# Fitting a nanobody to a NUDIX protein surface

A protein surface that mixes aromatic rings, charged side chains and exposed backbone asks several things of a binder at once. The binder must cover the greasy patches while giving polar groups new partners for the water they lose. Here that surface belongs to a NUDIX domain-containing protein from Bacteroidota, and the binder is a nanobody. All structures and binding effects below are computed predictions, not laboratory measurements.

Target sequence: MKYIDCVGLIVVENRELMLAFSKNKNAWYLPGGKVDAGETPLQAMQREIREELNMDLPADSLHWYYHITAPAFGENNVEMRQNCFLHQLRQTPQPSAEIGAVRFFSLETYRKEQHQVRGVLLAFEKLQQDGLVD

Starting nanobody: QVQLQESGGGLVQAGGSLRLSCAASGSSVSKGVVTWYRQAPGKQREWVATMIFDGTTNYASSVEGRFTLSRDNAKNTVYLQMNSLKPEDTAVYYCNLPHDGEEYWGQGTQVTVSS

In silico complex, binder last:
């Protein structure tokens, strides 16, 4: 079993969760990615969002919220360990690099997508438990 | 490091009011998500209300209109004002605050509503 340390951004608006479409995986994920050697999770979160969505997120706008452990989507014997940060948008995300789009989802609309990533379903579960989404 | 202390519980007659407090140290209630849960004997813990860092509040349907969250940043405390209490509100009430990789819980405060 191999583990990968990741980060994920949680933005909720109007009781819906913001997800980013990965062109390589053909699936909607929490915006984020792997933590590089020598990075803190916070540094990785800032770097990934600059790369993927062209936003510079100040450290004080990122609030650790939850840790997700789930099988990595599309990979065998790989477990993702993901630190998730709450954020309130201050600018419009602009997808770039491997990200094709950004969209807000209810759990109902997410379940209609071709692929449901386990880590995203766990994020919805936590958000439902905390009353932030329906 | 992070500690949460609930207080304000007690015995009250139906229709009465109580105000619960969740006082934090080692973390700021204004920069996180403070969630109240409750657990009655023999039941699963259930969500009651949540306040997030921007001041947004959300309530379970069973308490909406009767319970109100507020926050005092100078005292680093979140309050749950509980009005029009019913016997089914009887439970231990817990607050929860995520901080730096962990979730913190208080010890709980008992609320008992007599008919």
């Amino acid at each position: 079993m191999k583990y990968i340390d990741c980060v994920g951004l949680i933005v909720v608006e109007n009781r819906e969760l913001m997800l980013a479409f990965s062109k390589n995986k053909n699936a909607w994920y929490l915006p984020g990615g792997k933590v590089d050697a020598g990075e803190t999770p916070l540094q990785a979160m800032q770097r990934e969002i600059r790369e993927e969505l062209n936003m510079d997120l100040p450290a004080d706008s990122l609030h650790w919220y939850y840790h997700i452990t789930a099988p990595a989507f599309g990979e065998n014997n790989v477990e993702m360990r993901q630190n998730c940060f709450l954020h309130q948008l201050r600018q419009t995300p602009q997808p770039s690099a491997e990200i094709g789009a950004v969209r807000f989802f209810s759990l109902e609309t997410y379940r209609k997508e071709q692929h449901q990533v386990r880590g995203v379903l766990l994020a919805f579960e936590k958000l439902q438990q905390d009353g932030l989404v329906d | 490091q992070v500690q949460l202390q609930e207080s304000g519980g007690g015995l009250v007659q139906a229709g009465g009011s109580l105000r619960l407090s969740c006082a934090a140290s080692g973390s700021s209630v204004s920069k996180g998500v403070v969630t109240w849960y409750r657990q009655a004997p023999g039941k699963q813990r259930e969500w009651v209300a949540t306040m997030i860092f921007d001041g947004t509040t959300n309530y379970a349907s069973s308490v909406e209109g009767r319970f109100t969250l507020s926050r005092d940043n100078a005292k680093n405390t979140v309050y749950l004002q509980m009005n029009s209490l019913k016997p089914e509100d009887t439970a231990v009430y817990y607050c929860n605050l995520p901080h730096d990789g962990e979730e913190y819980w208080g010890q709980g405060t008992q609320v008992t509503v007599s008919s």

Numbering runs sequentially along each chain and follows no antibody scheme. Each trial edits the parent, meaning the best nanobody so far, and is compared with it. The nanobody's binding loops are called CDR1, CDR2 and CDR3.

## CDR3 and its neighbours at the target's strands

Trial 1 pairs F53L in CDR2 with G101P in CDR3. F53 rests against the target's H63, L86, H87 and Q88, while G101 grazes target W64. The pair is predicted to be harmless but offers no gain, so the parent stays. L53 keeps only the H63 contact, P101 remains peripheral, and binder D100 settles against W64, perhaps offsetting the lost packing.

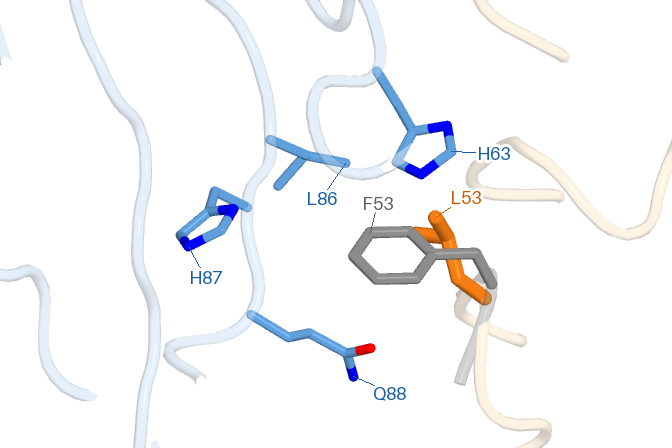
F53L with the old side chain in gray, the new one in orange, and target H63, L86, H87 and Q88 in blue. Each close-up shows one of several predicted models, with close polar atoms joined by dashes; the text follows the consensus of the predictions, so the two can differ.

Trial 2 makes P98I and E103D in CDR3. P98 lies against the target's W64 and Y65, and E103 forms a salt bridge with its K126. Predicted affinity is far lower, and no reliable binding pose emerges. The shorter aspartate may struggle to reach the lysine, and losing proline may loosen the loop.

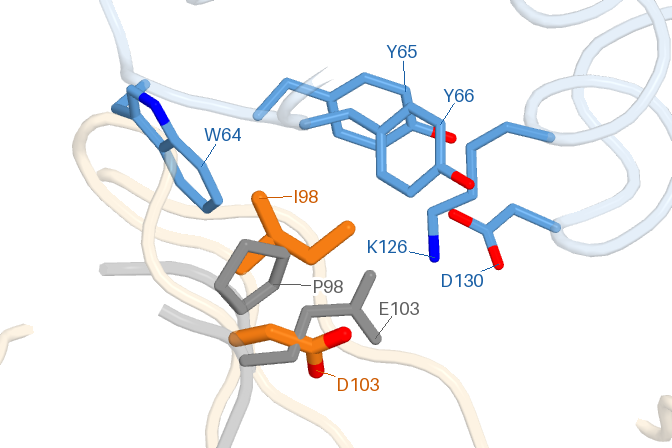
P98I and E103D laid onto the parent's pose, near target W64, Y65 and K126.

Trial 3 combines T35D, at a CDR1 position that skims target D130, with E103M, which replaces the partner of target K126. This variant is expected to be a much weaker binder. It cannot be placed with confidence, but methionine cannot form a salt bridge, and a new acid near D130 could be repelled.

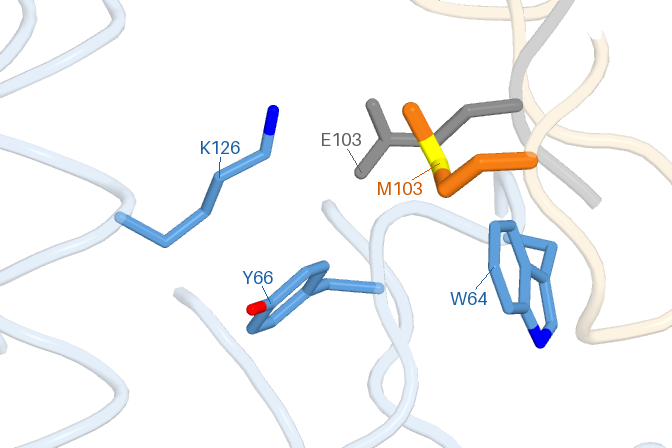
E103M beside target W64, Y66 and K126.

Trial 4 introduces P98F and H99T, changing the proline on target W64 and Y65 and a histidine at the edge of W64. Predicted affinity is about the same, and the parent is kept. The nanobody docks differently, however: F98 covers target H63, L86, H87 and Q88, while T99 has no lasting partner. Binder F53 occupies that patch in the parent, which suggests that it suits a phenyl ring.

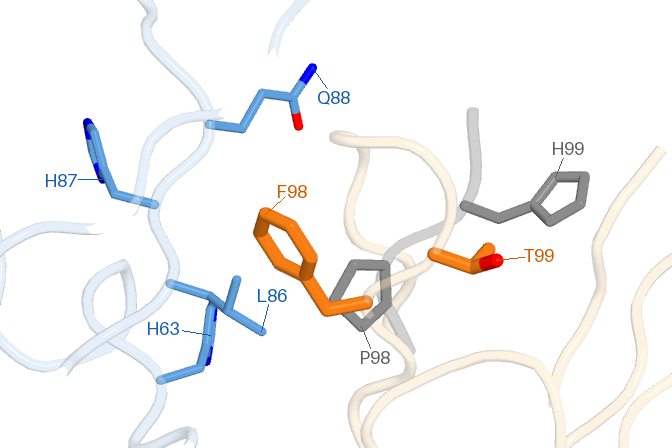
P98F and H99T with the old binder laid onto the new pose, by target H63, L86, H87 and Q88.

In trial 5, P98E replaces the same proline, and D100W replaces an aspartate that lightly brushes target W64. Together they are predicted to diminish binding sharply, leaving no dependable pose. Burying a carboxylate against aromatic rings could be costly, as could fitting in a bulky tryptophan.

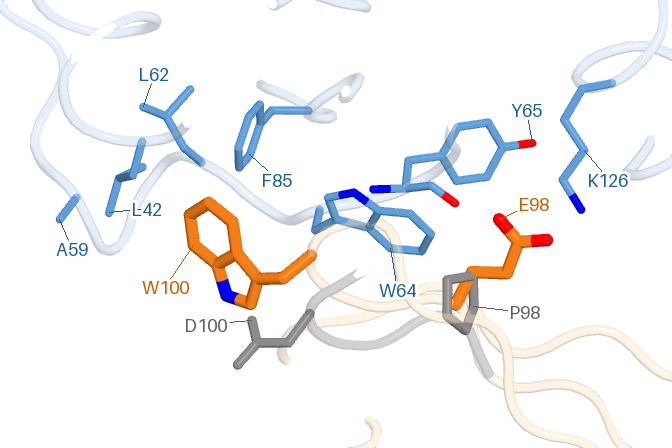
P98E and D100W laid onto the parent's pose, with target residues including L62, W64, Y65 and F85.

## CDR2 and CDR3 across the strands and the C-terminal end

Trial 6 tries T50I and G101S. T50 in CDR2 hydrogen-bonds to the backbone of target D130, whereas G101 hardly meets target W64. The combination is predicted to be very harmful, and its placement is uncertain. Isoleucine lacks threonine's hydroxyl, so it may leave a target backbone group covered but unpaired.

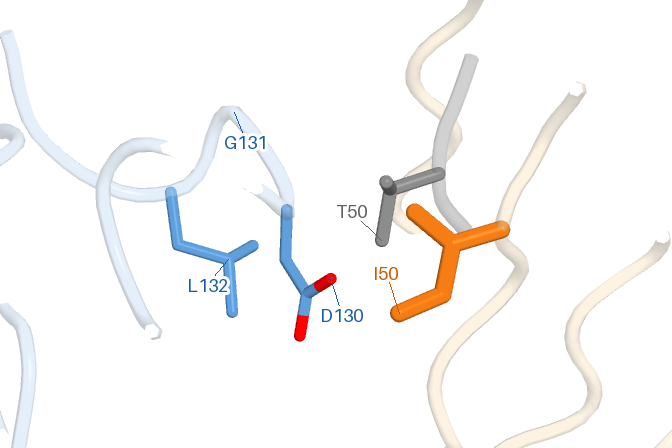
T50I next to target D130, G131 and L132.

Trial 7 edits adjacent CDR2 residues with I52L and F53Q. I52 leans on target L132, and F53 covers the patch around target L86. Predicted affinity is lower. L52 still reaches L132 and binder K31 gains packing against target H63, but Q53 touches only H63 and Q88. A polar amide is plausibly a poorer cover for this partly nonpolar patch, though I52L may contribute.

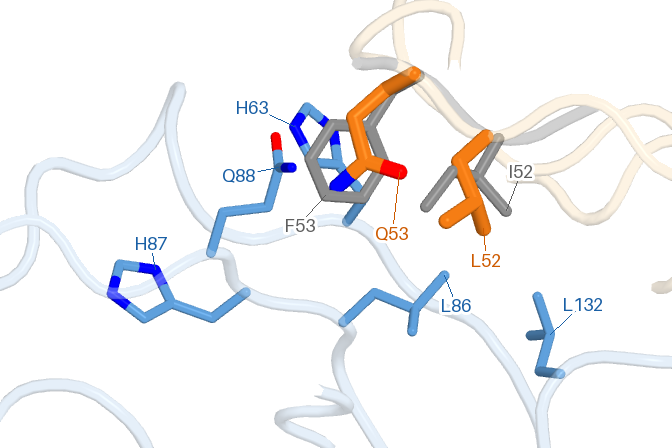
I52L and F53Q with target H63, L86, H87, Q88 and L132.

Trial 8 joins F53L to E103G, removing the ring on the target's L86 patch and the acid paired with its K126. The result is expected to be a far weaker binder. L53 again touches only target H63 and G103 has no stable contact, although binder K31 and T50 gain packing on target H63 and L132, respectively. Since F53L is tolerated alongside G101P, suspicion falls on E103G and the lost salt bridge.

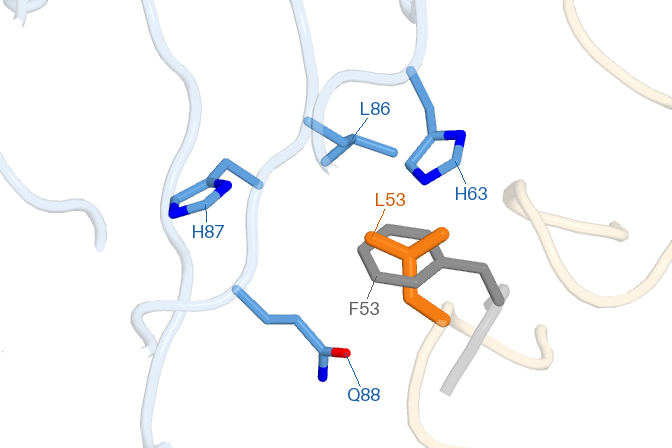
F53L facing target H63, L86, H87 and Q88.

Trial 9 puts larger residues at the same patch and salt bridge, with F53W and E103Y. Predicted affinity is much lower. W53 retains target H63, H87 and Q88 but misses L86. Y103 lies against target W64 and K126 and hydrogen-bonds to K126 and the backbone of Y65. These added contacts apparently cannot replace the charge pair, the fit of the smaller ring, or both.

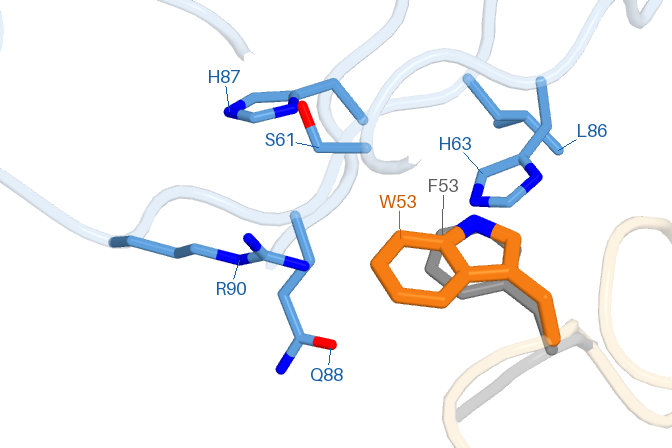
F53W among target residues including H63, L86, H87 and Q88.

Trial 10 combines I52L, at the contact with target L132, and P98I, at the contact with target W64 and Y65. The edits are predicted to diminish binding greatly, and no trustworthy pose is found. I52L keeps its contact in trial 7, whereas both P98I variants lack a clear pose, making the proline edit the likelier cause.

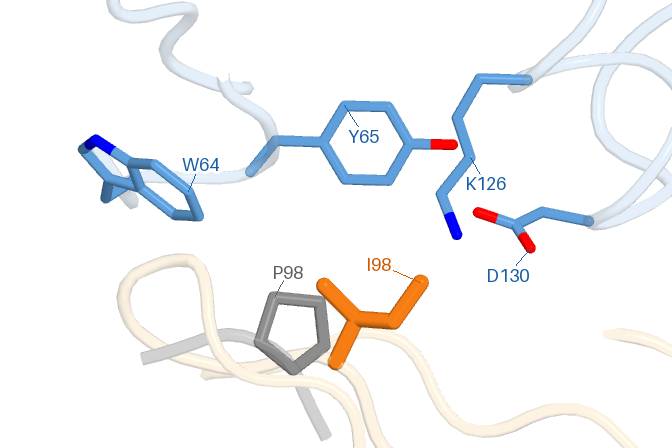
P98I near target W64, Y65, K126 and D130.

## The rim around target H63 and W64

Trial 11 makes K31R in CDR1 and H99Q in CDR3. K31 hydrogen-bonds through its backbone to target H63, and H99 just reaches target W64. The pair is predicted to boost binding, and this design becomes the parent. R31 and Q99 make only glancing contact with H63 and W64, so the contacts do not explain the gain.

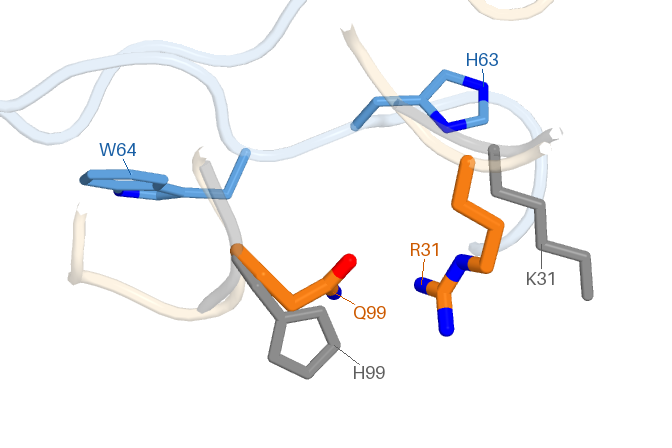
K31R and H99Q beside target H63 and W64.

Trial 12 applies T57K and Q99D. T57 in CDR2 has no regular target partner, and Q99 sits at the fringe of target W64. This design is expected to be a weaker binder. Both positions stay peripheral, and binder R31 gains a backbone hydrogen bond to target H63. The altered charges may matter, but the contacts offer no clear reason.

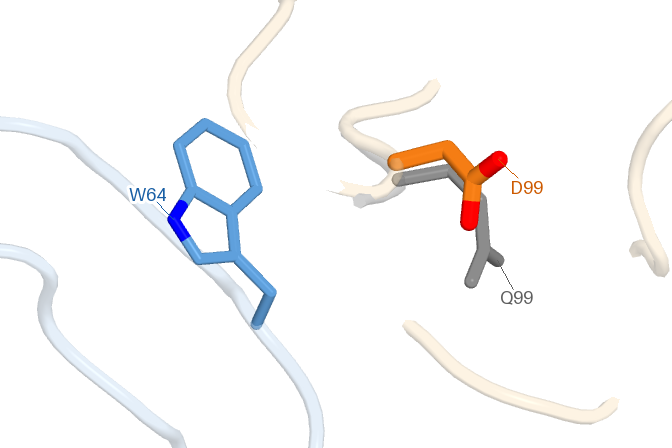
Q99D next to target W64.

## Loop contacts from target H63 to L132

Trial 13 brings D54L and N58W into CDR2. D54 touches and hydrogen-bonds to target Q88, while N58 hydrogen-bonds to target R15. The change is predicted to be highly harmful. L54 still touches Q88, but those hydrogen bonds are gone, and W58 lies on target L132 as binder I52 loses its hold there. The indole may crowd out I52, or leucine may suit the polar surroundings of position 54 poorly.

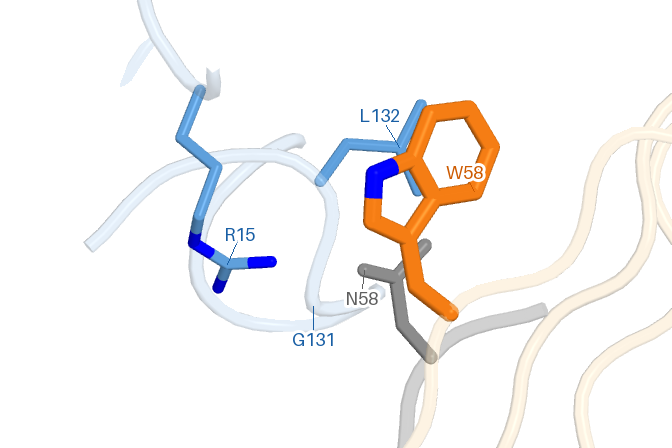
N58W with target R15, G131 and L132.

Trial 14 pairs G32P with F53Y. In this parent, G32 of CDR1 makes a backbone hydrogen bond to target H63, and F53 covers its usual patch around target L86. Predicted affinity is far lower. Y53 keeps the ring's contacts and adds hydrogen bonds to the backbone of target H87 and Q88, while P32 loses steady contact. Proline restricts the backbone and has no amide hydrogen, so it may disrupt CDR1, although a cost from tyrosine cannot be excluded.

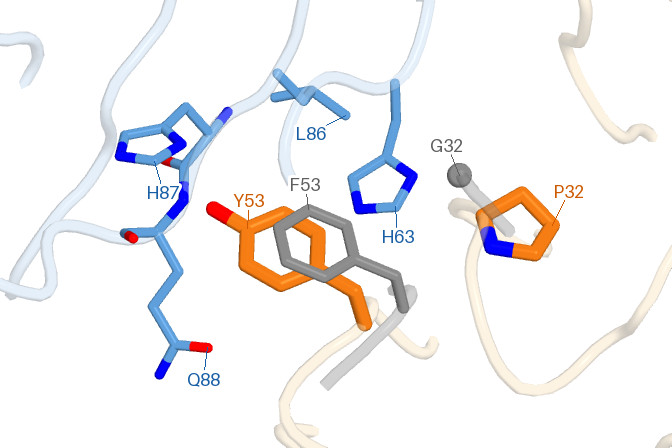
G32P and F53Y by target H63, L86, H87 and Q88.

Trial 15 makes P98L and D100T, replacing the proline against target W64 and Y65 and the aspartate that grazes W64. A much weaker binder is expected. The pose changes, with L98 on target H63, L86 and Q88 and T100 brushing target L132. As in trial 4, the shift suggests that proline helps set the original docking arrangement.

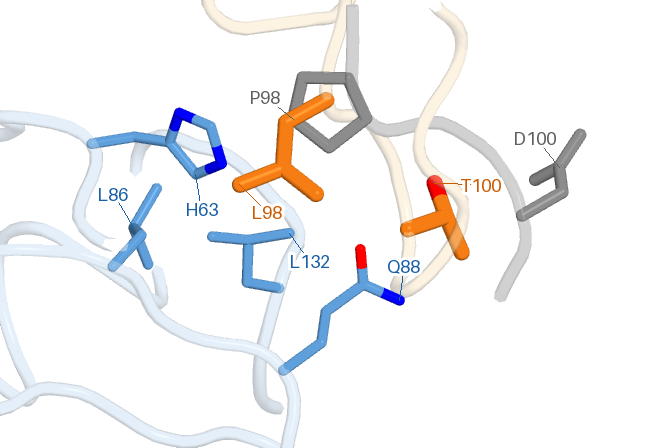
P98L and D100T with the old binder laid onto the new pose, near target H63, L86, Q88 and L132.

Trial 16 tests T50K and G101L, at the hydrogen bond to target D130's backbone and the faint contact with target W64. The edits are predicted to diminish binding severely, and the pose is unresolved. Even with an acid nearby, a long lysine probably cannot reproduce the geometry of threonine's short hydroxyl. Both T50 variants also replace G101, so the blame remains uncertain.

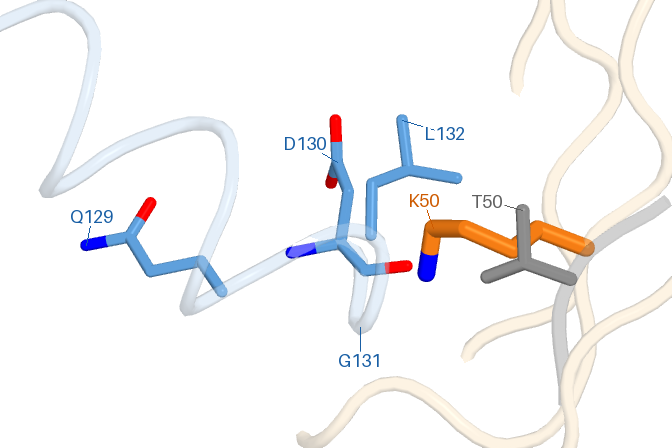
T50K beside target Q129, D130, G131 and L132.

## The edges of CDR1 and CDR2

Trial 17 combines R31A with T57L. R31 only skims target H63, and T57 has no persistent target contact. Predicted affinity is higher, and both edits pass into the parent. A31 and L57 are no more engaged than their predecessors, and binder D54 even loses its hydrogen bond to target Q88. The contacts leave this improvement unexplained.

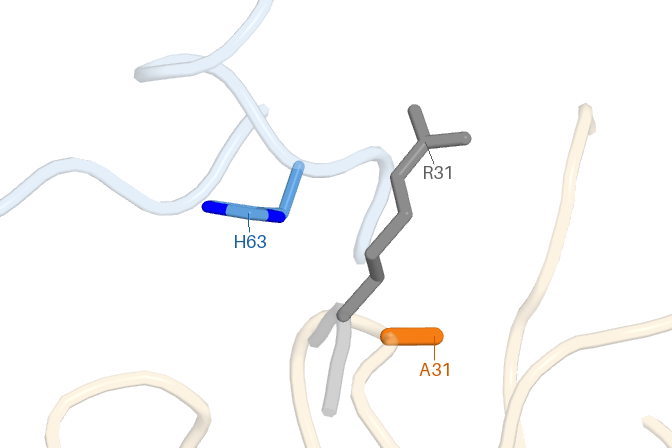
R31A near target H63.

Trial 18 makes D54E and N58Y. D54 now simply rests against target Q88, while N58 still hydrogen-bonds to target R15. The pair is predicted to be helpful and is carried forward. E54 has no steady partner, Y58 lies against target R15 and L132, and binder S30 gains a backbone hydrogen bond to target H63. Tyrosine can offer its ring to both arginine and leucine, and unlike tryptophan in trial 13, it coexists with binder I52 on L132. That may explain the gain, though the two trials also differ at position 54.

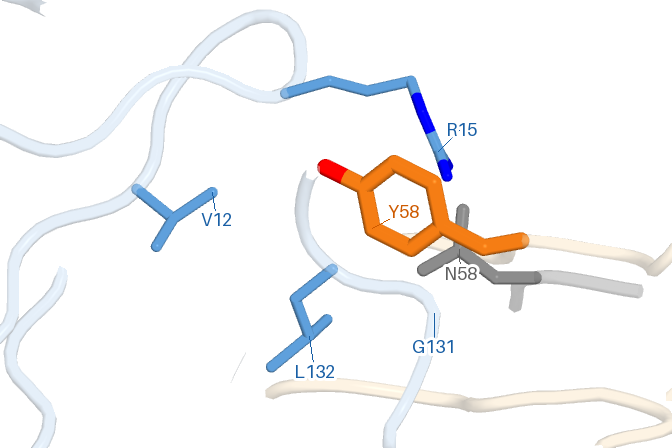
N58Y among target V12, R15, G131 and L132.

## The whole interface

The design from trial 18 is the best overall. It differs from the start by K31A, D54E, T57L, N58Y and H99Q, has a confidently modelled interface, and is expected to be a much stronger binder than the starting nanobody.

Final sequence: QVQLQESGGGLVQAGGSLRLSCAASGSSVSAGVVTWYRQAPGKQREWVATMIFEGTLYYASSVEGRFTLSRDNAKNTVYLQMNSLKPEDTAVYYCNLPQDGEEYWGQGTQVTVSS

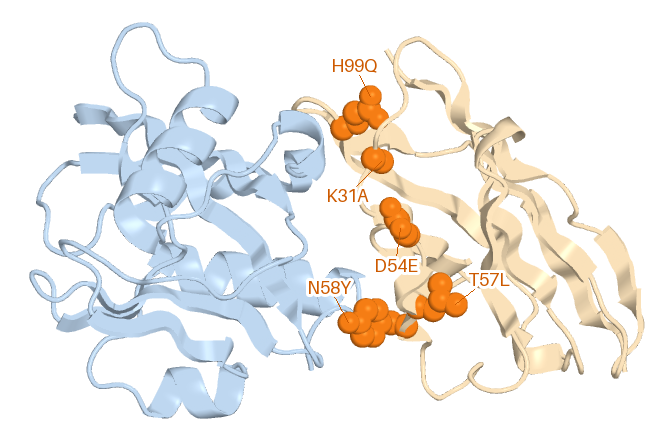
The final complex, with the target in pale blue, the binder in pale orange and side chains that differ from the start as orange spheres.

Because the edits come in pairs, lessons about single positions are inferences. Over the target's strands, the predictions favor nonpolar side chains that fit closely: binder V33 on Y65 and L86, P98 on W64 and Y65, and F53 across H63, L86, H87 and Q88. Nearby, they favor binder I52 on target L132 and a tyrosine at 58 spanning target R15 and L132.

The favored polar contacts are specific. Binder E103 pairs with target K126, Y37 hydrogen-bonds to target D130 and the backbone of Q129, and W47 and T50 bond to D130's backbone. CDR1 reaches target H63 through its own backbone, so position 31 appears to need no long side chain.

The predictions argue against shortening or neutralizing binder E103, removing the hydroxyl at 50, or replacing P98, which always comes with a changed or uncertain pose. Proline at 32, aspartate at 35, and leucine at 54 together with tryptophan at 58 also look risky. They favor keeping the central contacts intact and varying the residues around the rim.